A binder that settles on exposed loops and short stretches of helix has to displace water from a mixed surface, covering nonpolar groups without leaving polar ones short of partners. That was the problem posed by this site on a secreted protein from a fungus of the leotiomyceta, and the candidate was a helical minibinder of 63 residues. All structures and binding effects described here were computed from modelled interfaces, and none was measured.

Target sequence: MRLPVVTAAAILAPTITVAAPAQEGYLAPGENLCSLKSPPQLCQPNPATTVEETAKRAYQFYRAFVVDGDARLMFSLIDNVYKQHNPGYRDGPQNIWPLFCAGRKVGSESSTSWCFDASTNMSYASYGVVDRWRWVDGCVHEHWDSNEKMPAKDKCYKLPA

Starting binder: QKLNFSPEVMKIIEEFLKKLTPRHQKRFTRQLLMVQRYNPDEELSVEHLQLMIDHMKESIKQD

This is the structural model for those sequences.
């Protein structure tokens, strides 16, 4: 009879930020994010996140994804339990990282649009097609991109001036 | 829809696809089409392709 002896505590293997020169060369100038096997920073859920803060984050996410090609910012807004409904990808932000790590843009602010619908905690981006994300505790938690449509404009949260 | 990557990249893709089941070939091809769609002005580098291949191998293990 084999003993059930392995209780592996999850040993955090933190990146020790003090590793000269290995840490200096890790994200040195000129290095792209695709040299990383996974996103460097993810969203930490916070149940105290307000509707207004979620709407602001939804705008930042739209900009990062569509306009700026900012993969670091984009993934800093996605949680680590992210659910994916595109059949080309499994759940988890690490599984879509290769798609975005090169920081490529998919549209411009003048040719695209976004919306955050506070009544459903869904945000949307339109750039020729439409993507939809569900927000939980201030983070992108879930994504759809099949036959999605923008909501009516009066559903869209108006950010403060 | 056809993949339009450089000849060097296409050769690596074709060699990797030969090692996959038809189900996994479809999944990886869909991922490549998304890269092509999202990144129309930028070549897919061999380094970026290798990252995608490594992630696909890990994904297959989770099936």
């Amino acid at each position: 009879m084999r003993l059930p002896v392995v209780t592996a505590a999850a040993i955090l293997a933190p990146t020790i930020t003090v590793a000269a020169p290995a840490q200096e060369g890790y994200l040195a100038p000129g290095e792209n994010l695709c040299s990383l096997k996974s996103p460097p920073q993810l969203c930490q859920p916070n149940p105290a996140t307000t509707v207004e803060e979620t709407a602001k984050r939804a705008y930042q996410f739209y900009r990062a994804f569509v306009v700026d090609g900012d993969a670091r910012l984009m993934f800093s807004l996605i949680d680590n339990v992210y659910k994916q409904h595109n059949p080309g990808y499994r759940d988890g932000p690490q599984n879509i990282w290769p798609l975005f790590c090169a920081g490529r843009k998919v549209g411009s602010e003048s040719s695209t649009s976004w919306c955050f619908d506070a009544s459903t905690n869904m945000s949307y981006a339109s750039y020729g097609v439409v993507d939809r994300w569900r927000w939980v505790d201030g983070c992108v938690h879930e994504h759809w991109d099949s036959n999605e449509k923008m909501p009516a404009k009066d559903k869209c949260y108006k950010l403060p001036a | 829809q056809k993949l339009n990557f450089s000849p060097e990249v296409m050769k690596i893709i074709e060699e990797f696809l030969k090692k996959l089941t038809p189900r996994h070939q479809k999944r990886f091809t869909r991922q490549l089409l998304m890269v092509q769609r999202y990144n129309p002005d930028e070549e897919l580098s061999v380094e970026h392709l290798q990252l995608m291949i490594d992630h696909m191998k890990e994904s297959i293990k989770q099936d």

Each variant carried one swap in the binder and was compared with the reference, the best design up to that point. The starting design could not be placed reliably on the target, so its contacts were unknown.

The first swap was R27→H, in the binder's second helix. This variant was predicted to be a weaker binder than the reference. Its placement was also uncertain, so no contact could explain the cost of a shorter, largely neutral side chain.

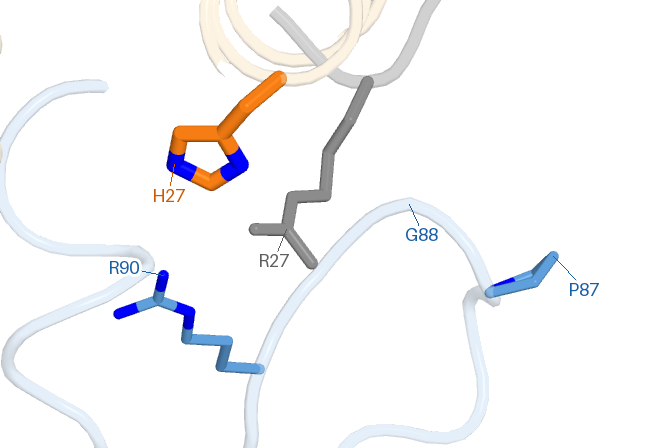
The R27→H swap, with the old side chain in gray, the new one in orange, and target P87, G88 and R90 in blue. In every panel, a dashed line is a polar contact in that particular model; the text counts only contacts that most of the models share.

R27→K kept the positive charge at the same position, and modelled binding dropped. The complex remained ill defined, although the result suggested that charge alone could not stand in for arginine.

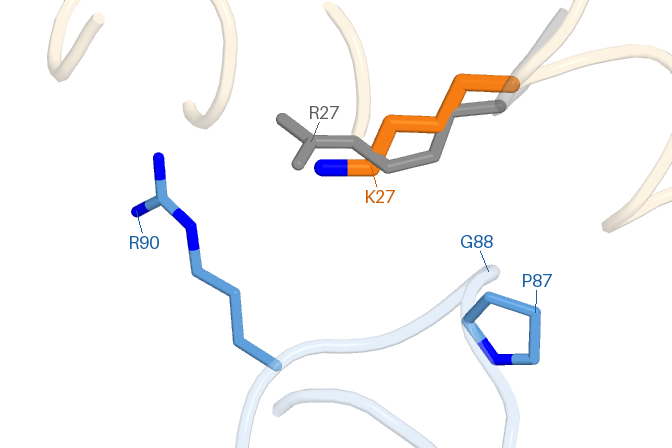
R27→K beside target P87, G88 and R90.

E43→F put an aromatic ring in place of a carboxylate in the loop between the binder's second and third helices. It seemed to leave predicted affinity about where it was. The added nonpolar surface brought no dependable binding mode.

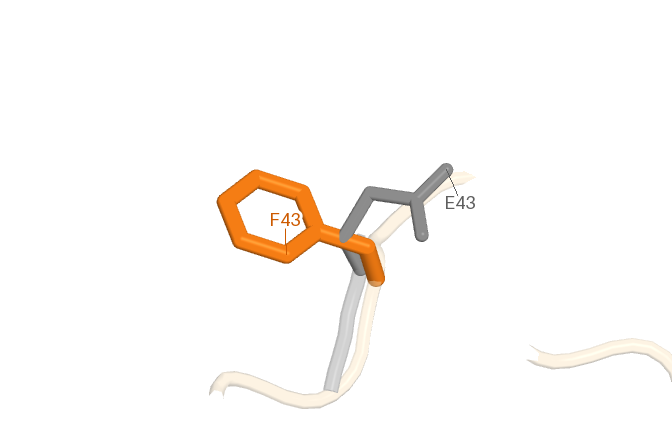
E43→F, with the old binder laid onto the new pose and no target residue near enough to draw.

M34→Y replaced a flexible side chain in the second helix with a rigid phenol. The variant was computed to bind more weakly than the reference, and its geometry was too uncertain to show why.

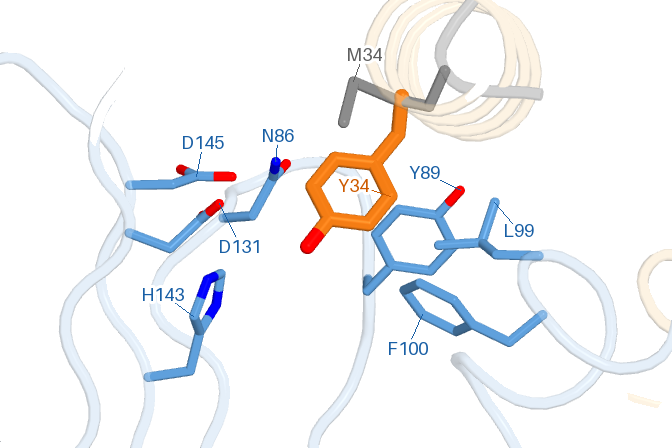
M34→Y among target residues including N86, Y89, L99 and F100.

When Q31→I was tried, exchanging an amide in the second helix for a branched hydrocarbon, binding fell in the model. A lost capacity for hydrogen bonding may have mattered, but there was no settled complex to confirm it.

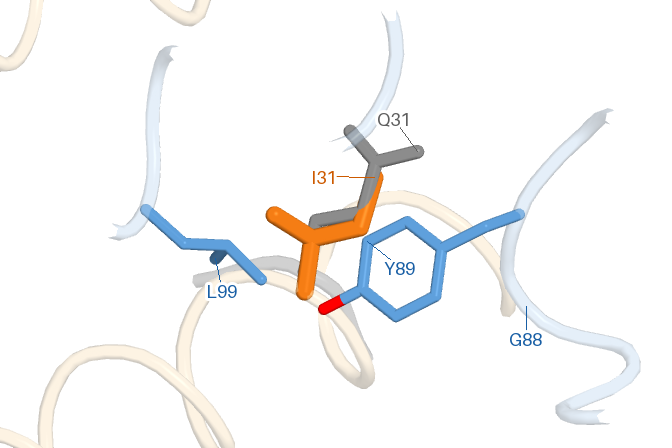
Q31→I near target G88, Y89 and L99.

D63→A removed the acidic side chain from the binder's C-terminal residue. Predicted affinity appeared lower. This variant also lacked a reliable placement, and the starting design remained the reference.

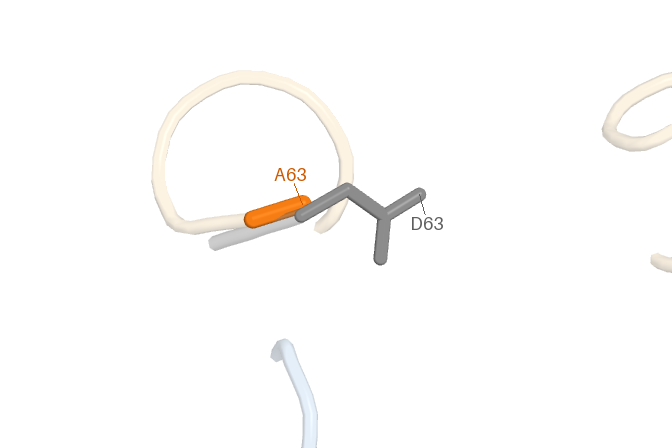
D63→A, with the old binder superimposed on the new pose and no target residue within drawing range.

M52→L exchanged one nonpolar residue for another in the third helix. The variant was predicted to be a far stronger binder and became the reference. The complex now had a well-defined arrangement, with binder L52 resting against target P98. Leucine has fewer rotatable bonds than methionine, so it may have met the proline ring at a smaller entropic cost, or steadied the binder's own helices.

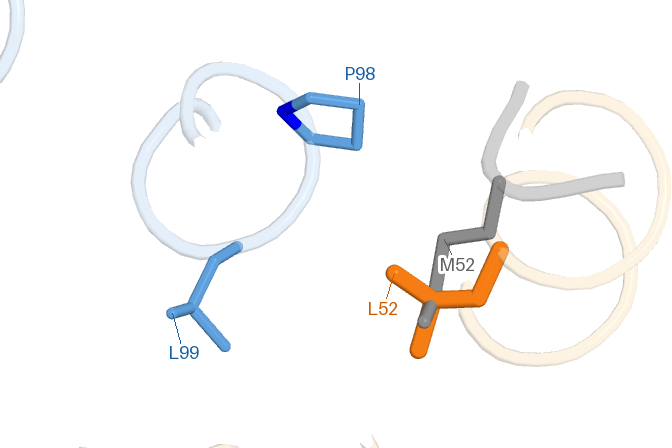
M52→L beside target P98 and L99.

In the new reference, H48 of the binder's third helix formed a hydrogen bond to the backbone of target P98. With H48→G, modelled binding dropped steeply, and the binder could no longer be placed with confidence. Glycine removed the bonding side chain and probably loosened the helix as well.

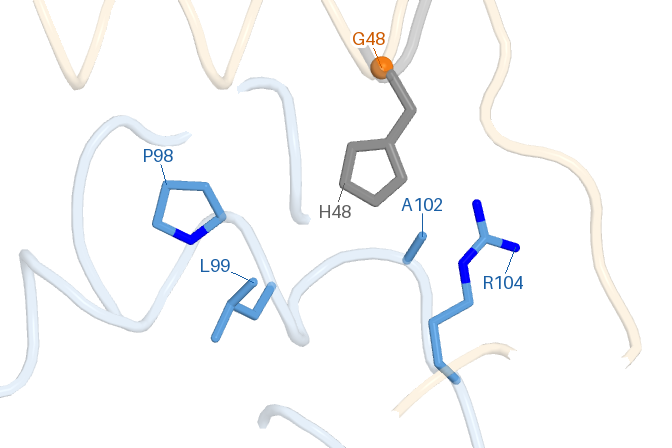
H48→G near target P98, L99, A102 and R104.

Q31→E altered a residue that hydrogen-bonded to the backbone of target G88 and lay against target Y89. It appeared to leave predicted affinity far lower, and the defined binding mode was lost. Glutamate has nearly the shape of glutamine, but it is charged and cannot donate a hydrogen bond. Isoleucine had also lacked a donor, so both results were consistent with a need for the amide.

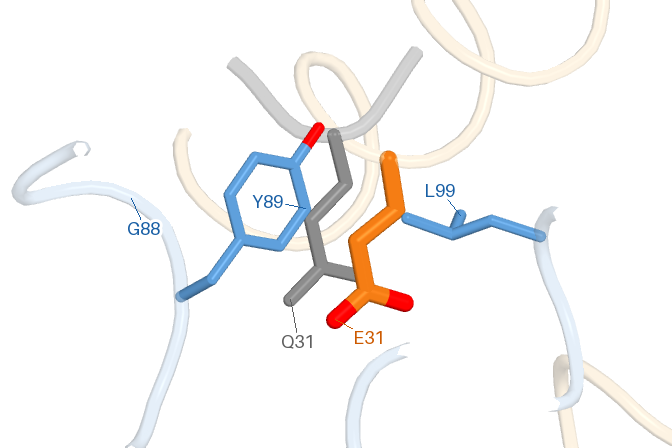
Q31→E beside target G88, Y89 and L99.

M34→Y was tested again, now in a reference where the methionine nestled against target Y89 and L99. The variant was computed to be a far weaker binder, with no trustworthy placement. A space that suited a pliable chain probably could not accept a broad ring.

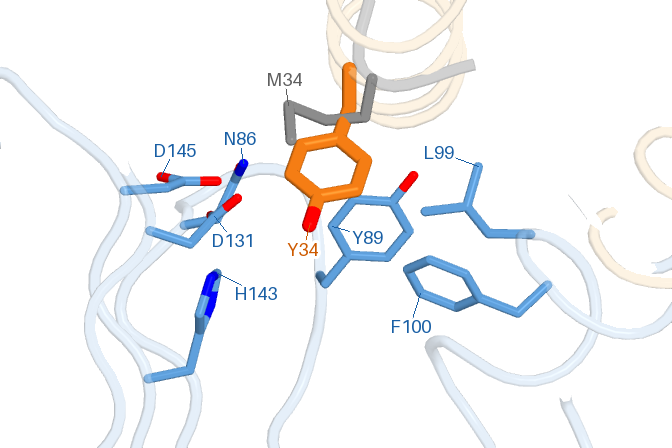
M34→Y with neighbouring target residues including Y89, L99, D131 and H143.

Y38→L changed a second-helix residue that touched target F65, L99, F100 and Y127 and hydrogen-bonded to target D131. Binding fell sharply in the model. Leucine still reached F65, L99 and F100 and touched target V106, but engaged neither Y127 nor D131. Binder R37 gained a salt bridge to target D145 while losing hydrogen bonds to the backbone of target V130 and D145, and binder P40 parted from V106. Nonpolar bulk alone seemed insufficient for a pocket with a polar edge, which tyrosine could serve with both ring and hydroxyl.

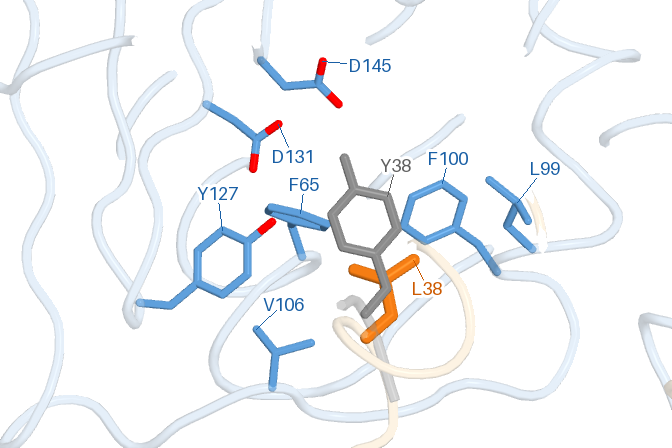
Y38→L among target residues including F65, L99, F100, Y127 and D131.

L51→M lengthened a third-helix side chain that lay against target C34 and P98. Predicted affinity came out lower. Methionine kept both contacts and added target C101, while binder P40 lost touch with target V106. The extra reach presumably did not repay the greater flexibility or the small shift elsewhere.

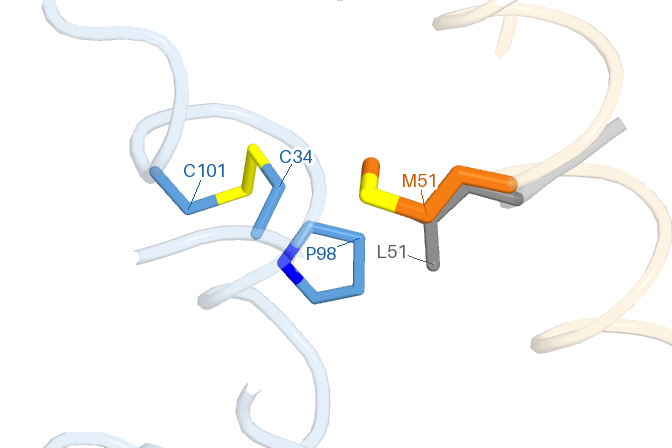
L51→M beside target C34, P98 and C101.

E43→K reversed the charge of a loop residue whose backbone hydrogen-bonded to target R104. This variant was predicted to bind far more weakly than the reference. Lysine made no lasting contact with the target, and binder R37 lost its packing against target Y127, although binder M34 picked up target N86. Because the lost hydrogen bond had belonged to the backbone, the effect was probably indirect, perhaps through repulsion between the loop and R104.

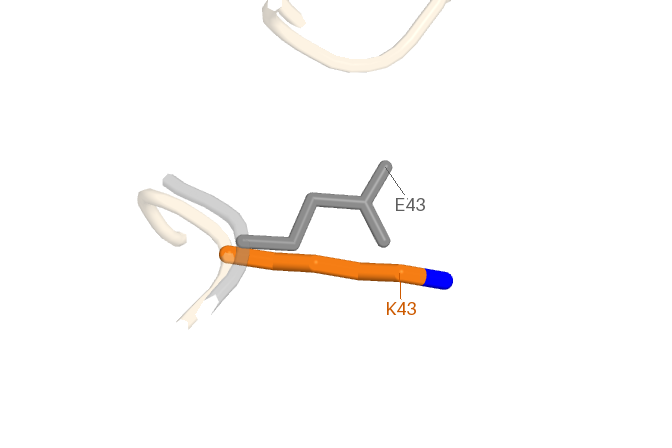
E43→K, with no target residue close enough to be shown.

Binder H55, in the third helix, leaned on target N95 and P98. When H55→K was tried, modelled binding dropped heavily and the placement became uncertain. A compact, flat ring probably suited this helical patch better than a mobile chain ending in a charge.

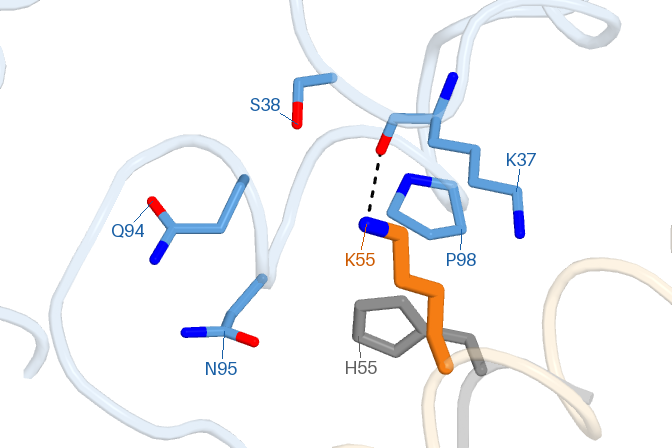
H55→K near target K37, S38, Q94, N95 and P98.

R30→I replaced a second-helix arginine that lay over target P87 and G88. It seemed to leave predicted affinity higher, and the swap joined L52 in the reference. Isoleucine covered the same residues. This proline and glycine stretch offers no charged partner, so a compact hydrocarbon could probably cover it at less cost in desolvation.

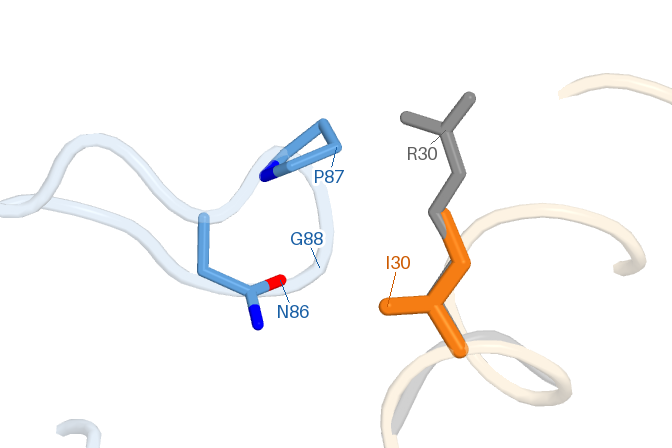
R30→I beside target N86, P87 and G88.

N39→F changed the loop residue just after the second helix, where asparagine touched only target R104. The variant was computed to be a stronger binder and was carried forward as the reference. Phenylalanine spread across target L99, F100, R104, K105 and V106, while binder Y38 gave up its contact with V106. The ring likely helped by covering nonpolar surface beyond the reach of the small amide.

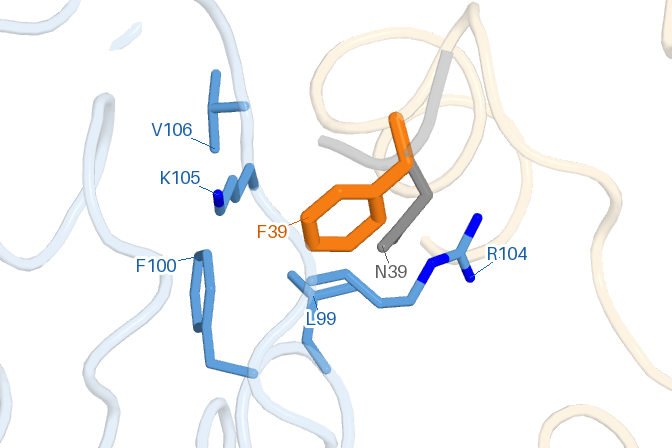
N39→F among target L99, F100, R104, K105 and V106.

I30→N put a polar amide where isoleucine covered target P87 and G88. Binding dropped in the model. Asparagine only grazed those residues, binder F39 lost target V106, and binder S59 lost a hydrogen bond to target R90. New contacts from binder Q31, M34 and the backbone of Q62, to target G88, N86 and R90 respectively, did not compensate. Taken with the arginine result, this suggested that position 30 rewarded close nonpolar packing.

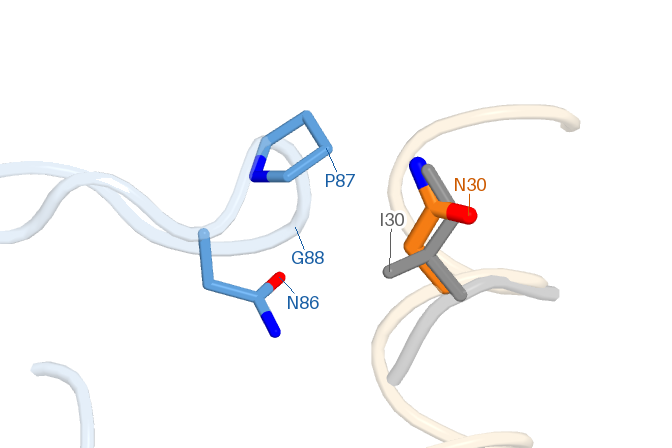
I30→N near target N86, P87 and G88.

R27→Q neutralised a residue that rested on target G88 but sat near the like charge of target R90. Predicted affinity appeared to stay about where it was, so arginine was retained. Glutamine just brushed target P87 and G88, and binder S59 lost a hydrogen bond to R90. Relief from repulsion may have offset these weakened contacts.

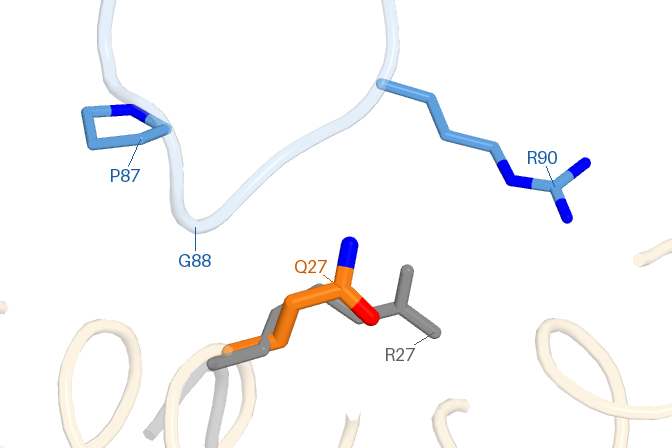
R27→Q beside target P87, G88 and R90.

V46→I enlarged a third-helix residue that had no persistent contact with the target. The variant was essentially no different from the reference in predicted binding and was not adopted. Isoleucine did not engage the target either, which probably explained the indifference.

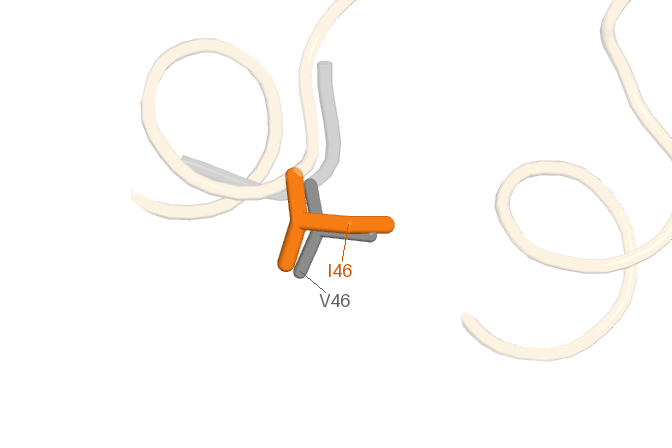
V46→I, with no target residue near enough to appear.

The best design overall carried M52→L, R30→I and N39→F. It was predicted to bind far better than the start, through a confidently modelled interface.

Final binder: QKLNFSPEVMKIIEEFLKKLTPRHQKRFTIQLLMVQRYFPDEELSVEHLQLLIDHMKESIKQD

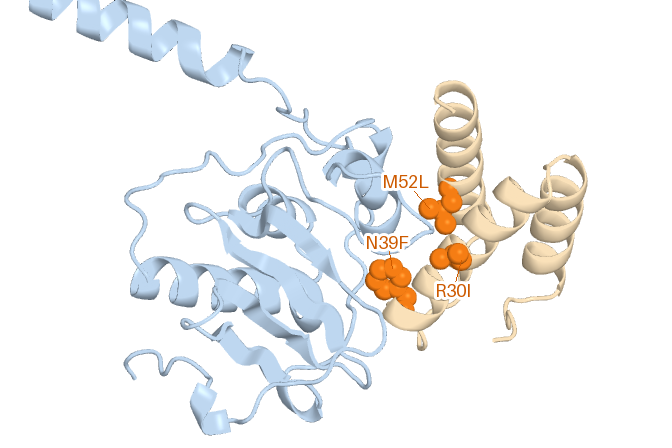
The whole final complex, with the target in pale blue, the binder in pale orange and the side chains that differ from the start as orange spheres.

The predictions favoured a binder that closely covered the target's helical patch at P98, L99 and F100. Against P98, they preferred leucine to methionine at binder positions 51 and 52, flanked by histidines at 48 and 55 that hydrogen-bonded to the target backbone. Over L99 and F100 they favoured aromatic rings, a tyrosine at 38 that also reached target D131 and a phenylalanine at 39. Along the target loop from P87 to Y89, they favoured a compact hydrocarbon at 30, a neutral amide at 31 and a flexible nonpolar chain at 34. Salt bridges bordered this core, from binder R37, E42 and D63 to target D131, R104 and R90 respectively, although R37 and E42 were never varied.

The changes to avoid, by the same predictions, were lysine at 43 or 55, a carboxylate or hydrocarbon at 31, a bulky ring at 34, a small polar residue at 30, and the loss of the hydrogen-bonding rings at 38 and 48. Added nonpolar surface was favoured where it met nonpolar surface on the target and left the neighbouring hydrogen bonds intact.